Reshaping an antibody Fv against a T9SS type A sorting domain

The surface this antibody covers is a patch of strands and neighbouring loops, where exposed hydrophobic side chains lie among several positive charges. It belongs to a T9SS type A sorting domain-containing protein from Flavobacteriia. All structures and outcomes here are computed, coming from a model's assessment of the interface rather than from measurement.

Target sequence: MSIKSISTSNNLTITTVNNKNYLIEIRTFLGTTVFKDTVKPNNNTIQIKGLNPGKYIIHISNDANAIKQQIHIKK

Starting antibody: VH: EVKLLESGGGLVKPGGSLKLSCTASGIKFSFDPLSWVRQIPEKRLEWVASIEDDGSASYPDSVAGRFTISRDNVRNILYLQMSSLRSEDTALYYCARPYVMPYWGQGTLVTVSS VL: DIVMTQAAFSNPVTLGTSASISCRSTKSIDPDDPGNDLYWYLQKPGQSPQLLIYQISKRLSGVPNRFSSSGSGTDFTLRISRVEAEDVGVYYCAQAEGLRTTFGGGTKLEIK

The two are predicted to dock like this:
């Protein structure tokens, strides 16, 4: 599995198993896309800043795997 | 503008089968989960099926084993295969996008009657 | 096994006054849990349901601010100030648990 964990305690932090590229898409529960980009981890870590507090669906994928999860950003 | 269009409803006898479809414009389903919700005339709303983008499905006990939800992500179509229909399945059927359901079509009416 | 309970009818109100619609759930809603939340819908006569409120108290864009929702735990209230004739219909609360949505029985808004 390409993703070890997803944390929302200090913004959105994704811990990865490698530093290869990941496609990340984030939508509100209403279906609006608020983030979509290919991101390369720094030291197995991706941080996404600037999301307003609220509930979201995050989809993270690479060539081999995908993960989808409901998250809550509280800031 | 997001529009959902349900189709495939009609009159069917008890024990019969029917396949509903839902098409969407203004939105791609992509990784979104999808649901069917029904409304018995002048009665409450009832969730009847959900499907994840990977095909994982769930159902309430009232329809489990009789209904099958499926999706075609290439054509952007949601389906509900209903079998062993009963009179209590008579309802207006809506497709919807959980977790919040901000978009509702007009529904497709299924009538199960002898 | 969530049950959402609403009275079938509101207390009748005069146009321009306030109405309150109550909703009770058998399962507490933790606002920090992304997998469990509360919504309000209006179904006007002859129409499909329309979303008014999501995440307990957030108004959907385009919904007038005379609609407000409050509550916590298992008890929630939708308040409509300055009720208008177009507000007539059945109001449903709903609780989402993952992909499952449980709807209340609906409360018909009555105007004198």
């Amino acid at each position: 599995m390409s993703i070890k964990s997803i944390s929302t305690s200090n913004n959105l932090t994704i811990t990865t198993v490698n530093n290869k590229n990941y496609l990340i898409e984030i939508r509100t529960f209403l279906g609006t896309t608020v983030f979509k980009d290919t991101v390369k981890p720094n030291n197995n870590t991706i941080q996404i800043k600037g999301l307003n507090p609220g509930k979201y669906i995050i989809h993270i994928s690479n060539d081999a795997n995908a993960i989808k999860q409901q998250i809550h950003i509280k800031k | 503008e997001v529009k959902l269009l349900e189709s495939g409803g009609g009159l069917v006898k008890p024990g019969g089968s029917l396949k509903l479809s839902c098409t969407a414009s203004g939105i791609k389903f992509s990784f979104d989960p999808l649901s069917w919700v029904r409304q018995i005339p002048e009665k409450r709303l009832e969730w009847v099926a959900s499907i994840e983008d990977d095909g994982s499905a769930s159902y309430p006990d009232s329809v489990a084993g009789r209904f099958t939800i499926s999706r075609d992500n290439v054509r952007n179509i949601l389906y509900l295969q209903m079998s062993s229909l009963r009179s209590e399945d008579t309802a207006l059927y809506y497709c919807a996008r959980p977790y919040v359901m901000p978009y509702w079509g007009q529904g497709t009416l299924v009538t199960v009657s002898s | 096994d969530i049950v959402m309970t609403q009275a079938a009818f509101s207390n009748p109100v005069t146009l321009g006054t306030s109405a309150s619609i109550s909703c009770r759930s058998t399962k507490s809603i933790d606002p920090d849990d992304p997998g469990n939340d509360l919504y309000w819908y209006l179904q006007k006569p002859g129409q499909s349901p329309q979303l008014l409120i999501y995440q307990i108290s957030k108004r959907l864009s385009g919904v007038p601010n005379r609609f407000s929702s409050s509550g916590s735990g298992t008890d929630f209230t939708l308040r409509i100030s300055r009720v208008e004739a177009e507000d007539v219909g059945v109001y449903y609360c709903a609780q989402a648990e993952g992909l499952r949505t449980t709807f209340g029985g609906g409360t018909k808004l009555e105007i004198k």

Numbering runs sequentially along each chain, not by an antibody convention. Each mutant is compared with the parent, meaning the best design so far.

1. What happens with light-chain L60F/G98I, in CDR-L2 and CDR-L3? Prediction: binding diminishes. Light-chain Leu60 rests against target Leu30 in the parent, while Gly98 has no lasting contact. The aromatic ring may crowd Leu30, but the mutant cannot be placed reliably, so the cause stays open.

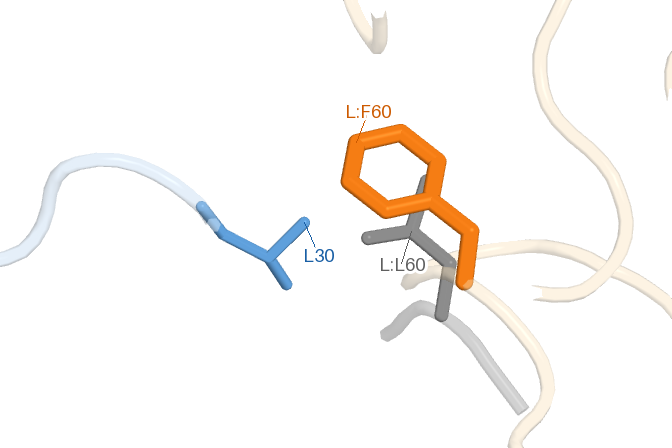
Light-chain L60F beside target Leu30, with the old side chain gray, the new one orange and target residues blue. Each close-up shows one of several predicted models, with close polar atoms joined by dashes; the text counts only contacts that most of the models share.

2. How does light-chain Y39K/Y54W, in CDR-L1 and the framework, fare? Prediction: it is computed to be unfavorable. Light-chain Tyr54 also lies against target Leu30, whereas Tyr39 makes no consistent contact. The mutant's position is uncertain; either the larger ring or the added positive charge could be responsible.

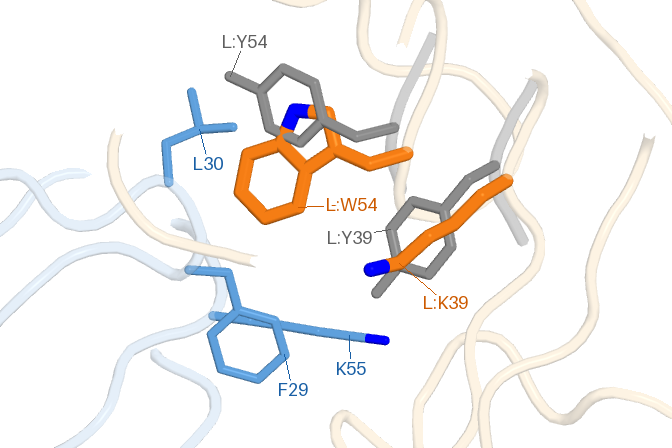
Light-chain Y39K/Y54W laid onto the parent's pose, with target Phe29, Leu30 and Lys55.

3. Suppose heavy-chain D32Y, in CDR-H1, accompanies light-chain L60F? Prediction: the modelled interaction gets weaker. Heavy-chain Asp32 forms a salt bridge with target Arg27, which neutral tyrosine cannot reproduce. No dependable arrangement emerges, and since the earlier L60F mutant also suffers, we cannot blame the lost charge alone.

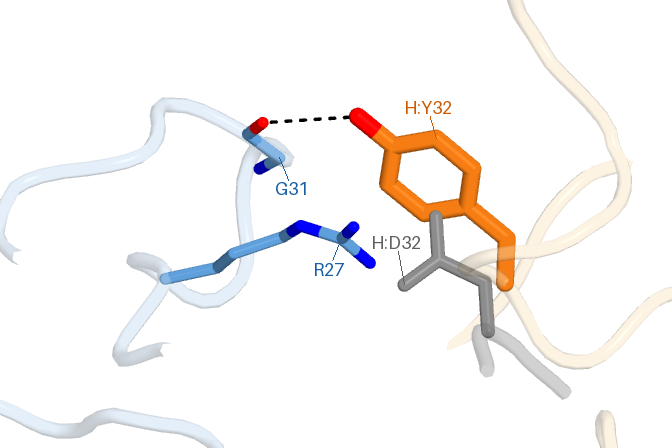
Heavy-chain D32Y with target Arg27 and Gly31.

4. What about heavy-chain S30D/P98A, in CDR-H1 and CDR-H3? Prediction: affinity rises in the model, and this mutant becomes the parent. The hydrogen bond from heavy-chain Ser30 to target Arg27 becomes a salt bridge from Asp30, plausibly a better match for arginine's charge. Heavy-chain position 98 has no stable contact before or after, though removing proline could help by freeing the loop.

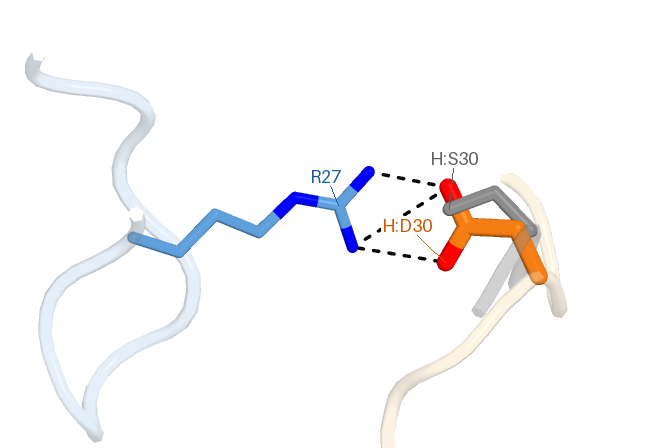
Heavy-chain S30D with target Arg27.

5. Where does heavy-chain D30E with light-chain Q55K, in CDR-L2, take us? Prediction: it is computed to be strongly unfavorable. In the parent, heavy-chain Asp30 pairs with target Arg27, and light-chain Gln55 leans on target Lys55. Setting lysine against lysine suggests repulsion, although the longer acid may also fit poorly. The modelled complex is too uncertain to tell.

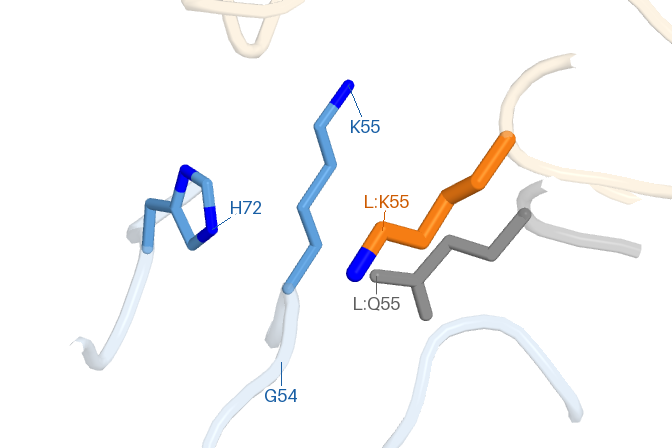
Light-chain Q55K with target Gly54, Lys55 and His72.

6. And heavy-chain D32E with light-chain P34R, in CDR-L1? Prediction: affinity is expected to fall sharply. The swaps alter the acid facing target Arg27 and the proline touching target Gln70 and Ile71. The model finds no convincing placement. Glutamate preserves charge, so the long, positive arginine near target Lys55 is the likelier suspect.

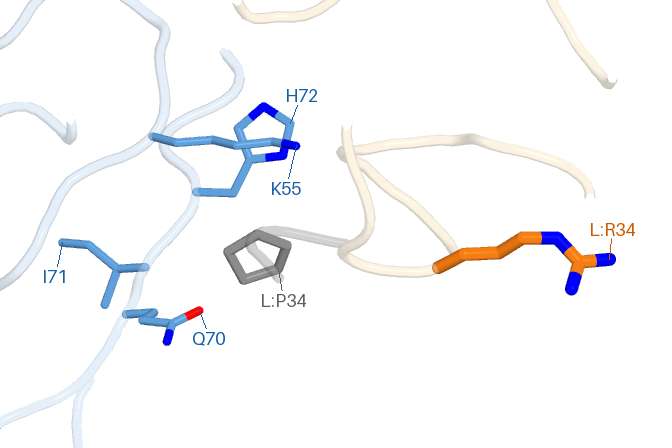
Light-chain P34R laid onto the parent's pose, with target Lys55, Gln70, Ile71 and His72.

7. What do tyrosines do in heavy-chain F31Y/D53Y, in CDR-H1 and CDR-H2? Prediction: they are expected to diminish binding. Heavy-chain Phe31 nestles among target Glu25, Arg27, Ile57, His59 and Lys68, with a backbone hydrogen bond to Lys68. Tyr31 keeps only Glu25 and His59, perhaps because its hydroxyl fits badly. Heavy-chain Tyr53 also forfeits the salt bridge to Lys68. New CDR-H3 contacts with target Phe29 and Leu30 apparently do not compensate.

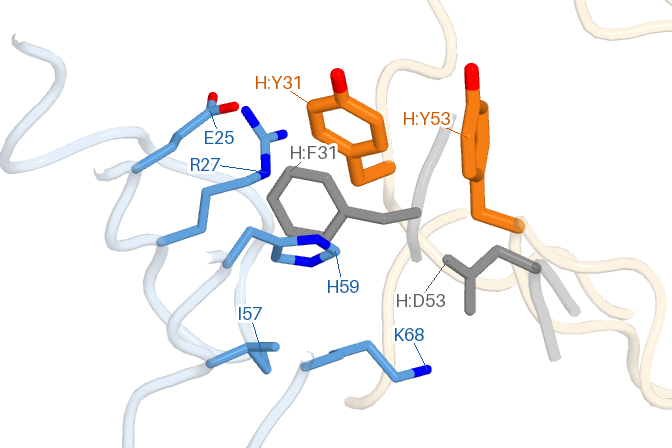
Heavy-chain F31Y/D53Y with target Glu25, Arg27, Ile57, His59 and Lys68.

8. How does CDR-L1 respond to light-chain D32N/G35F? Prediction: the modelled interaction weakens. Light-chain Asn32 keeps aspartate's backbone hydrogen bond to target His72 and its contact with target Lys74, while Phe35 settles against target Gln70, which glycine only grazes. These contacts do not explain the decline; lost negative charge or lost glycine flexibility might.

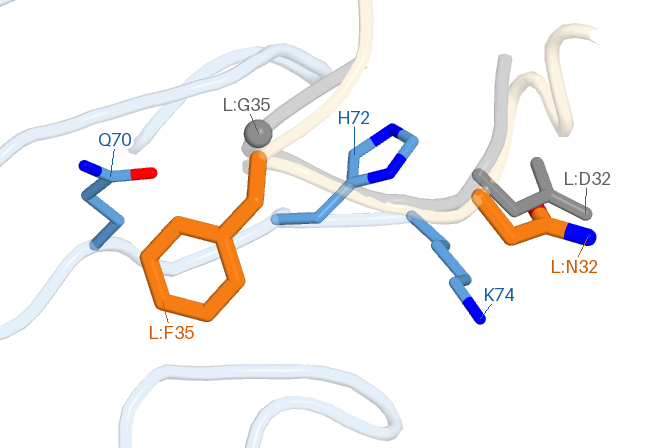
Light-chain D32N/G35F with target Gln70, His72 and Lys74.

9. What follows from light-chain P34L/N36S, in the same loop? Prediction: it is computed to be favorable, and both swaps are carried forward. Light-chain Leu34 retains proline's contacts with target Gln70 and Ile71, reaches target Lys55 and His72, and adds a backbone hydrogen bond to Lys55. Light-chain Ser36 preserves the backbone bond that asparagine makes to Lys55. The wider coverage plausibly helps, though the swaps arrive together.

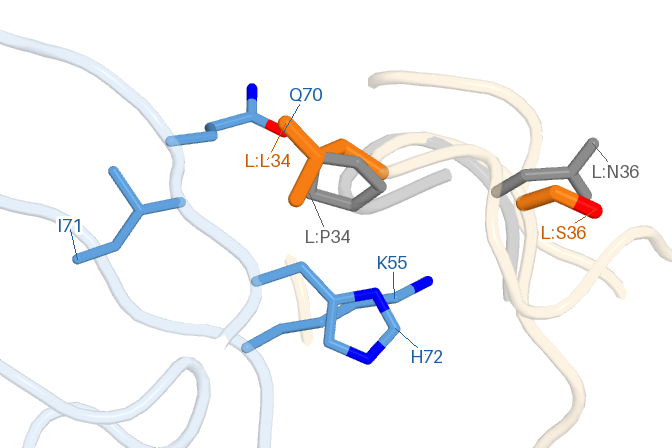
Light-chain P34L/N36S with target Lys55, Gln70, Ile71 and His72.

10. What if heavy-chain V100M, in CDR-H3, joins the light-chain reversal S36N? Prediction: the pair is expected to be damaging. Heavy-chain Met100 touches target Phe29 and Leu30 just as valine does, and light-chain Asn36 still bonds to target Lys55. Elsewhere, light-chain Lys58 loses a hydrogen bond to the backbone of target Pro53, while light-chain Pro31 gains one to Lys55. This exchange offers no clear explanation.

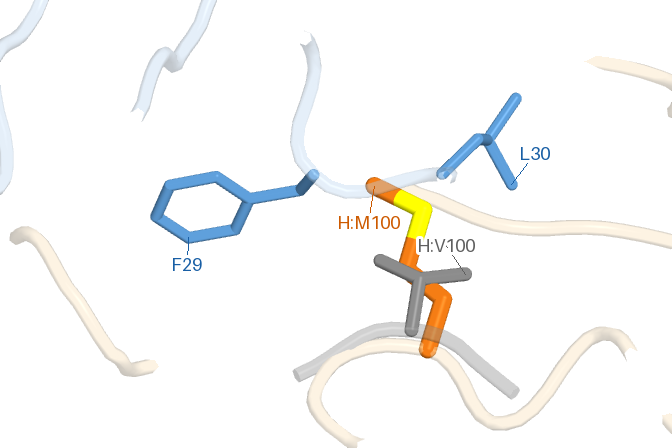
Heavy-chain V100M with target Phe29 and Leu30.

11. What comes of heavy-chain D53G with light-chain S36A? Prediction: computed affinity falls. Glycine gives up heavy-chain Asp53's salt bridge and close contact with target Lys68, and heavy-chain Phe31 loses its backbone bond there too. Light-chain Ala36 no longer bonds to target Lys55, and light-chain Leu34 stops resting on it. Loosening the hold on both lysines probably accounts for the loss.

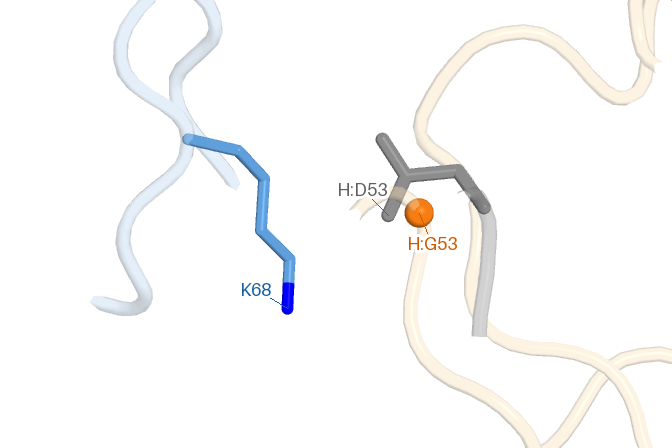
Heavy-chain D53G with target Lys68.

12. How about heavy-chain F31R with the light-chain reversal L34P? Prediction: this is computed to be unfavorable. Heavy-chain Arg31 finds a salt bridge with target Glu25 but abandons phenylalanine's broad packing, and heavy-chain Asp30 loses its pairing with target Arg27. Light-chain Pro34 gives up target Lys55. A new charge pair seems poor compensation for these losses.

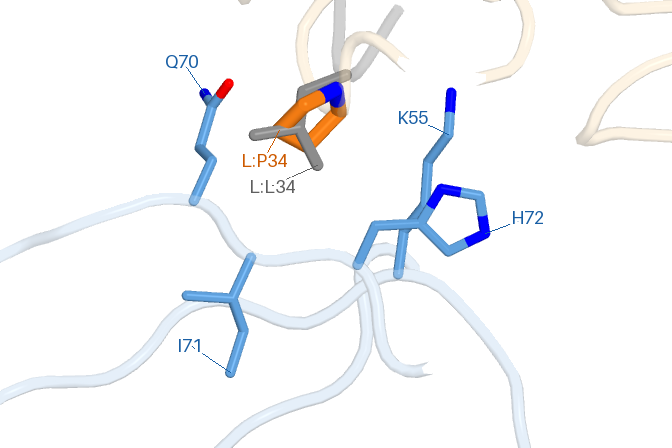
Light-chain L34P with target Lys55, Gln70, Ile71 and His72.

13. What do tryptophans bring in heavy-chain D32W with light-chain P31W, in CDR-L1? Prediction: the modelled interaction gets much weaker. Heavy-chain Trp32 spreads over target Arg27, Phe29, Gly31 and Ile57. Light-chain Trp31 meets target His72 and bonds through its backbone to target Lys55, residues that proline only brushes. Yet the salt bridges from heavy-chain positions 30 and 32 to Arg27 vanish, as does that from heavy-chain Glu52 to target Lys68. Extra surface apparently cannot replace them.

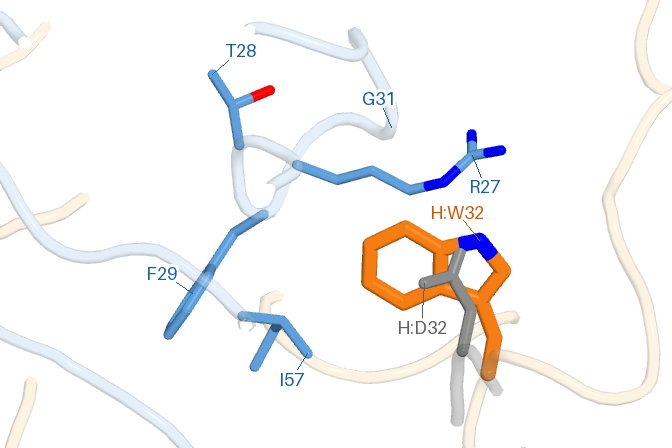
Heavy-chain D32W with target Arg27, Thr28, Phe29, Gly31 and Ile57.

14. And leucines, in heavy-chain D32L/Y99L, spanning CDR-H1 and CDR-H3? Prediction: they are expected to be severely damaging. Heavy-chain Leu32 merely skims target Arg27, with no salt bridge. Heavy-chain Leu99 still meets target Phe29 and Ile57 but loses tyrosine's contact and hydrogen bond with target Gln70. Both positions seem to need polar groups, although their shares cannot be separated.

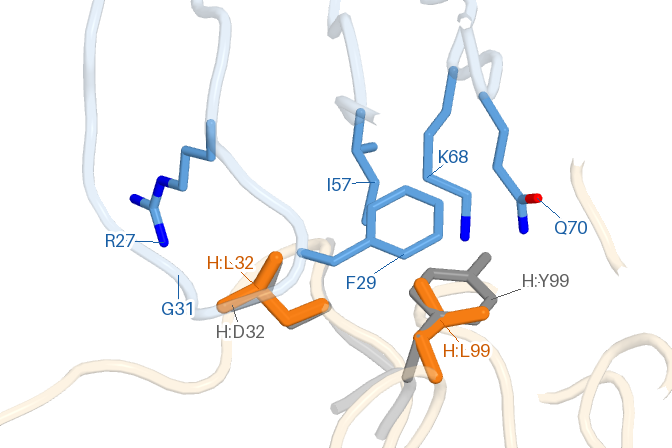
Heavy-chain D32L/Y99L with target Arg27, Phe29, Gly31, Ile57, Lys68 and Gln70.

15. What does heavy-chain P102G/Y103R do at the end of CDR-H3? Prediction: it is expected to boost binding, and it becomes the parent. Heavy-chain Gly102 keeps little of proline's contact with target Leu30, and neither Tyr103 nor Arg103 engages the target consistently. However, heavy-chain Arg97 gains a hydrogen bond to the backbone of target Gly31. The benefit may be indirect, through the loop's shape.

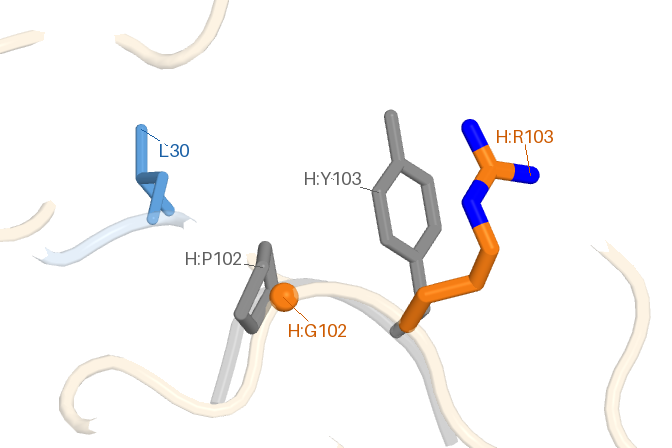
Heavy-chain P102G/Y103R with target Leu30.

16. What happens when heavy-chain D32E accompanies light-chain L34V? Prediction: the swaps are tolerated in the model, with essentially no change, so the parent stays. Heavy-chain Glu32 maintains the salt bridge to target Arg27. Light-chain Val34 keeps target Lys55 and Gln70, trading Ile71 and His72 for Phe29. Light-chain Asp32 and Asp37 gain salt bridges to target Lys74 and Lys55, respectively, while other contacts lapse, including heavy-chain Arg97's bond to target Gly31. Glutamate's acceptability here casts further suspicion on P34R in mutant 6.

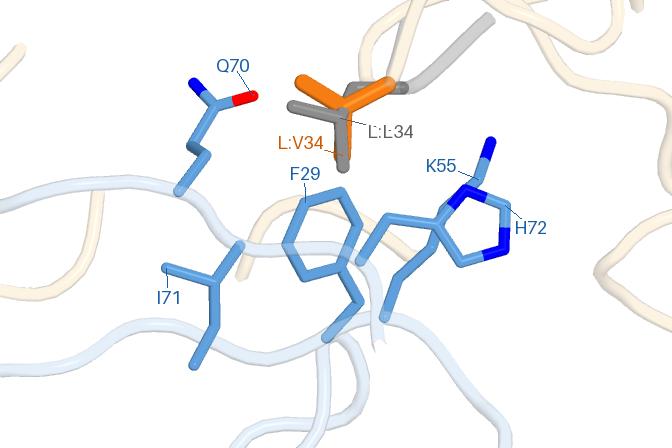
Light-chain L34V with target Phe29, Lys55, Gln70, Ile71 and His72.

17. How does heavy-chain D53Y fare alongside light-chain L60V? Prediction: modelled affinity falls steeply. Heavy-chain Tyr53 touches target Lys68 but cannot form aspartate's salt bridge, and heavy-chain Phe31 loses its backbone bond to that lysine. The shorter light-chain Val60 no longer holds target Leu30. Both the charge pair and the hydrophobic contact may matter.

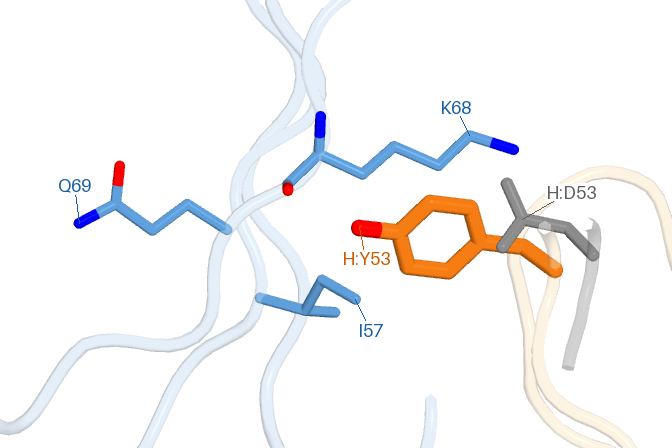
Heavy-chain D53Y with target Ile57, Lys68 and Gln69.

18. What is the effect of light-chain P31V/L60I? Prediction: computed binding is about unchanged, and the parent is retained. Light-chain Ile60 preserves leucine's contact with target Leu30. Light-chain Val31 adds a backbone hydrogen bond to target Lys55, and light-chain Asp32 gains one to target His72, while light-chain Leu34 loses target Ile71. The changes seem to balance.

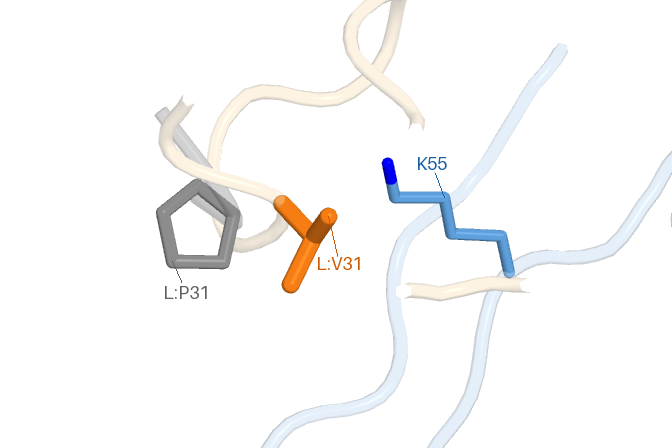
Light-chain P31V with target Lys55.

The best design overall is mutant 15, which carries heavy-chain S30D/P98A/P102G/Y103R and light-chain P34L/N36S. Its interface is modelled with confidence, and it is predicted to bind far better than the start.

Final antibody: VH: EVKLLESGGGLVKPGGSLKLSCTASGIKFDFDPLSWVRQIPEKRLEWVASIEDDGSASYPDSVAGRFTISRDNVRNILYLQMSSLRSEDTALYYCARAYVMGRWGQGTLVTVSS VL: DIVMTQAAFSNPVTLGTSASISCRSTKSIDPDDLGSDLYWYLQKPGQSPQLLIYQISKRLSGVPNRFSSSGSGTDFTLRISRVEAEDVGVYYCAQAEGLRTTFGGGTKLEIK

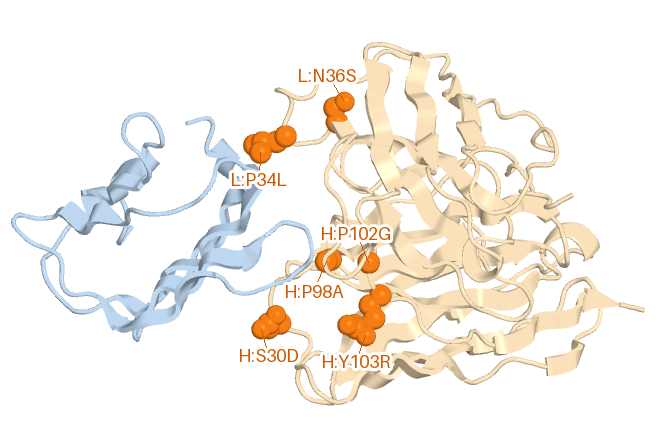
The whole final complex, with the target pale blue, the binder pale orange and side chains that differ from the start as orange spheres.

What, then, does this target want? The predictions favor acids facing its positive charges: heavy-chain Asp30 and either Asp or Glu at 32 for target Arg27, and heavy-chain Glu52 and Asp53 for target Lys68. Beside these, they favor heavy-chain Phe31 in the site around target Ile57 and His59.

Target Phe29 and Leu30 call for hydrophobic partners: heavy-chain Ala98, Tyr99 and Val100, light-chain Tyr54, and Leu or Ile at light-chain 60. Heavy-chain Tyr99 also supplies a hydrogen bond to target Gln70, and heavy-chain Gly102 with Arg103 is favored despite little direct contact. Around target Lys55, the predictions favor Leu or Val at light-chain 34, within a loop whose backbone bonds to that lysine.

The modelled outcomes argue against neutral residues at heavy-chain 32 or 53, replacing heavy-chain Phe31 with Tyr or Arg, bulkier rings beside target Leu30, and new positive charges near target Lys55. Because every mutant carries paired swaps, these preferences for single positions remain inferences.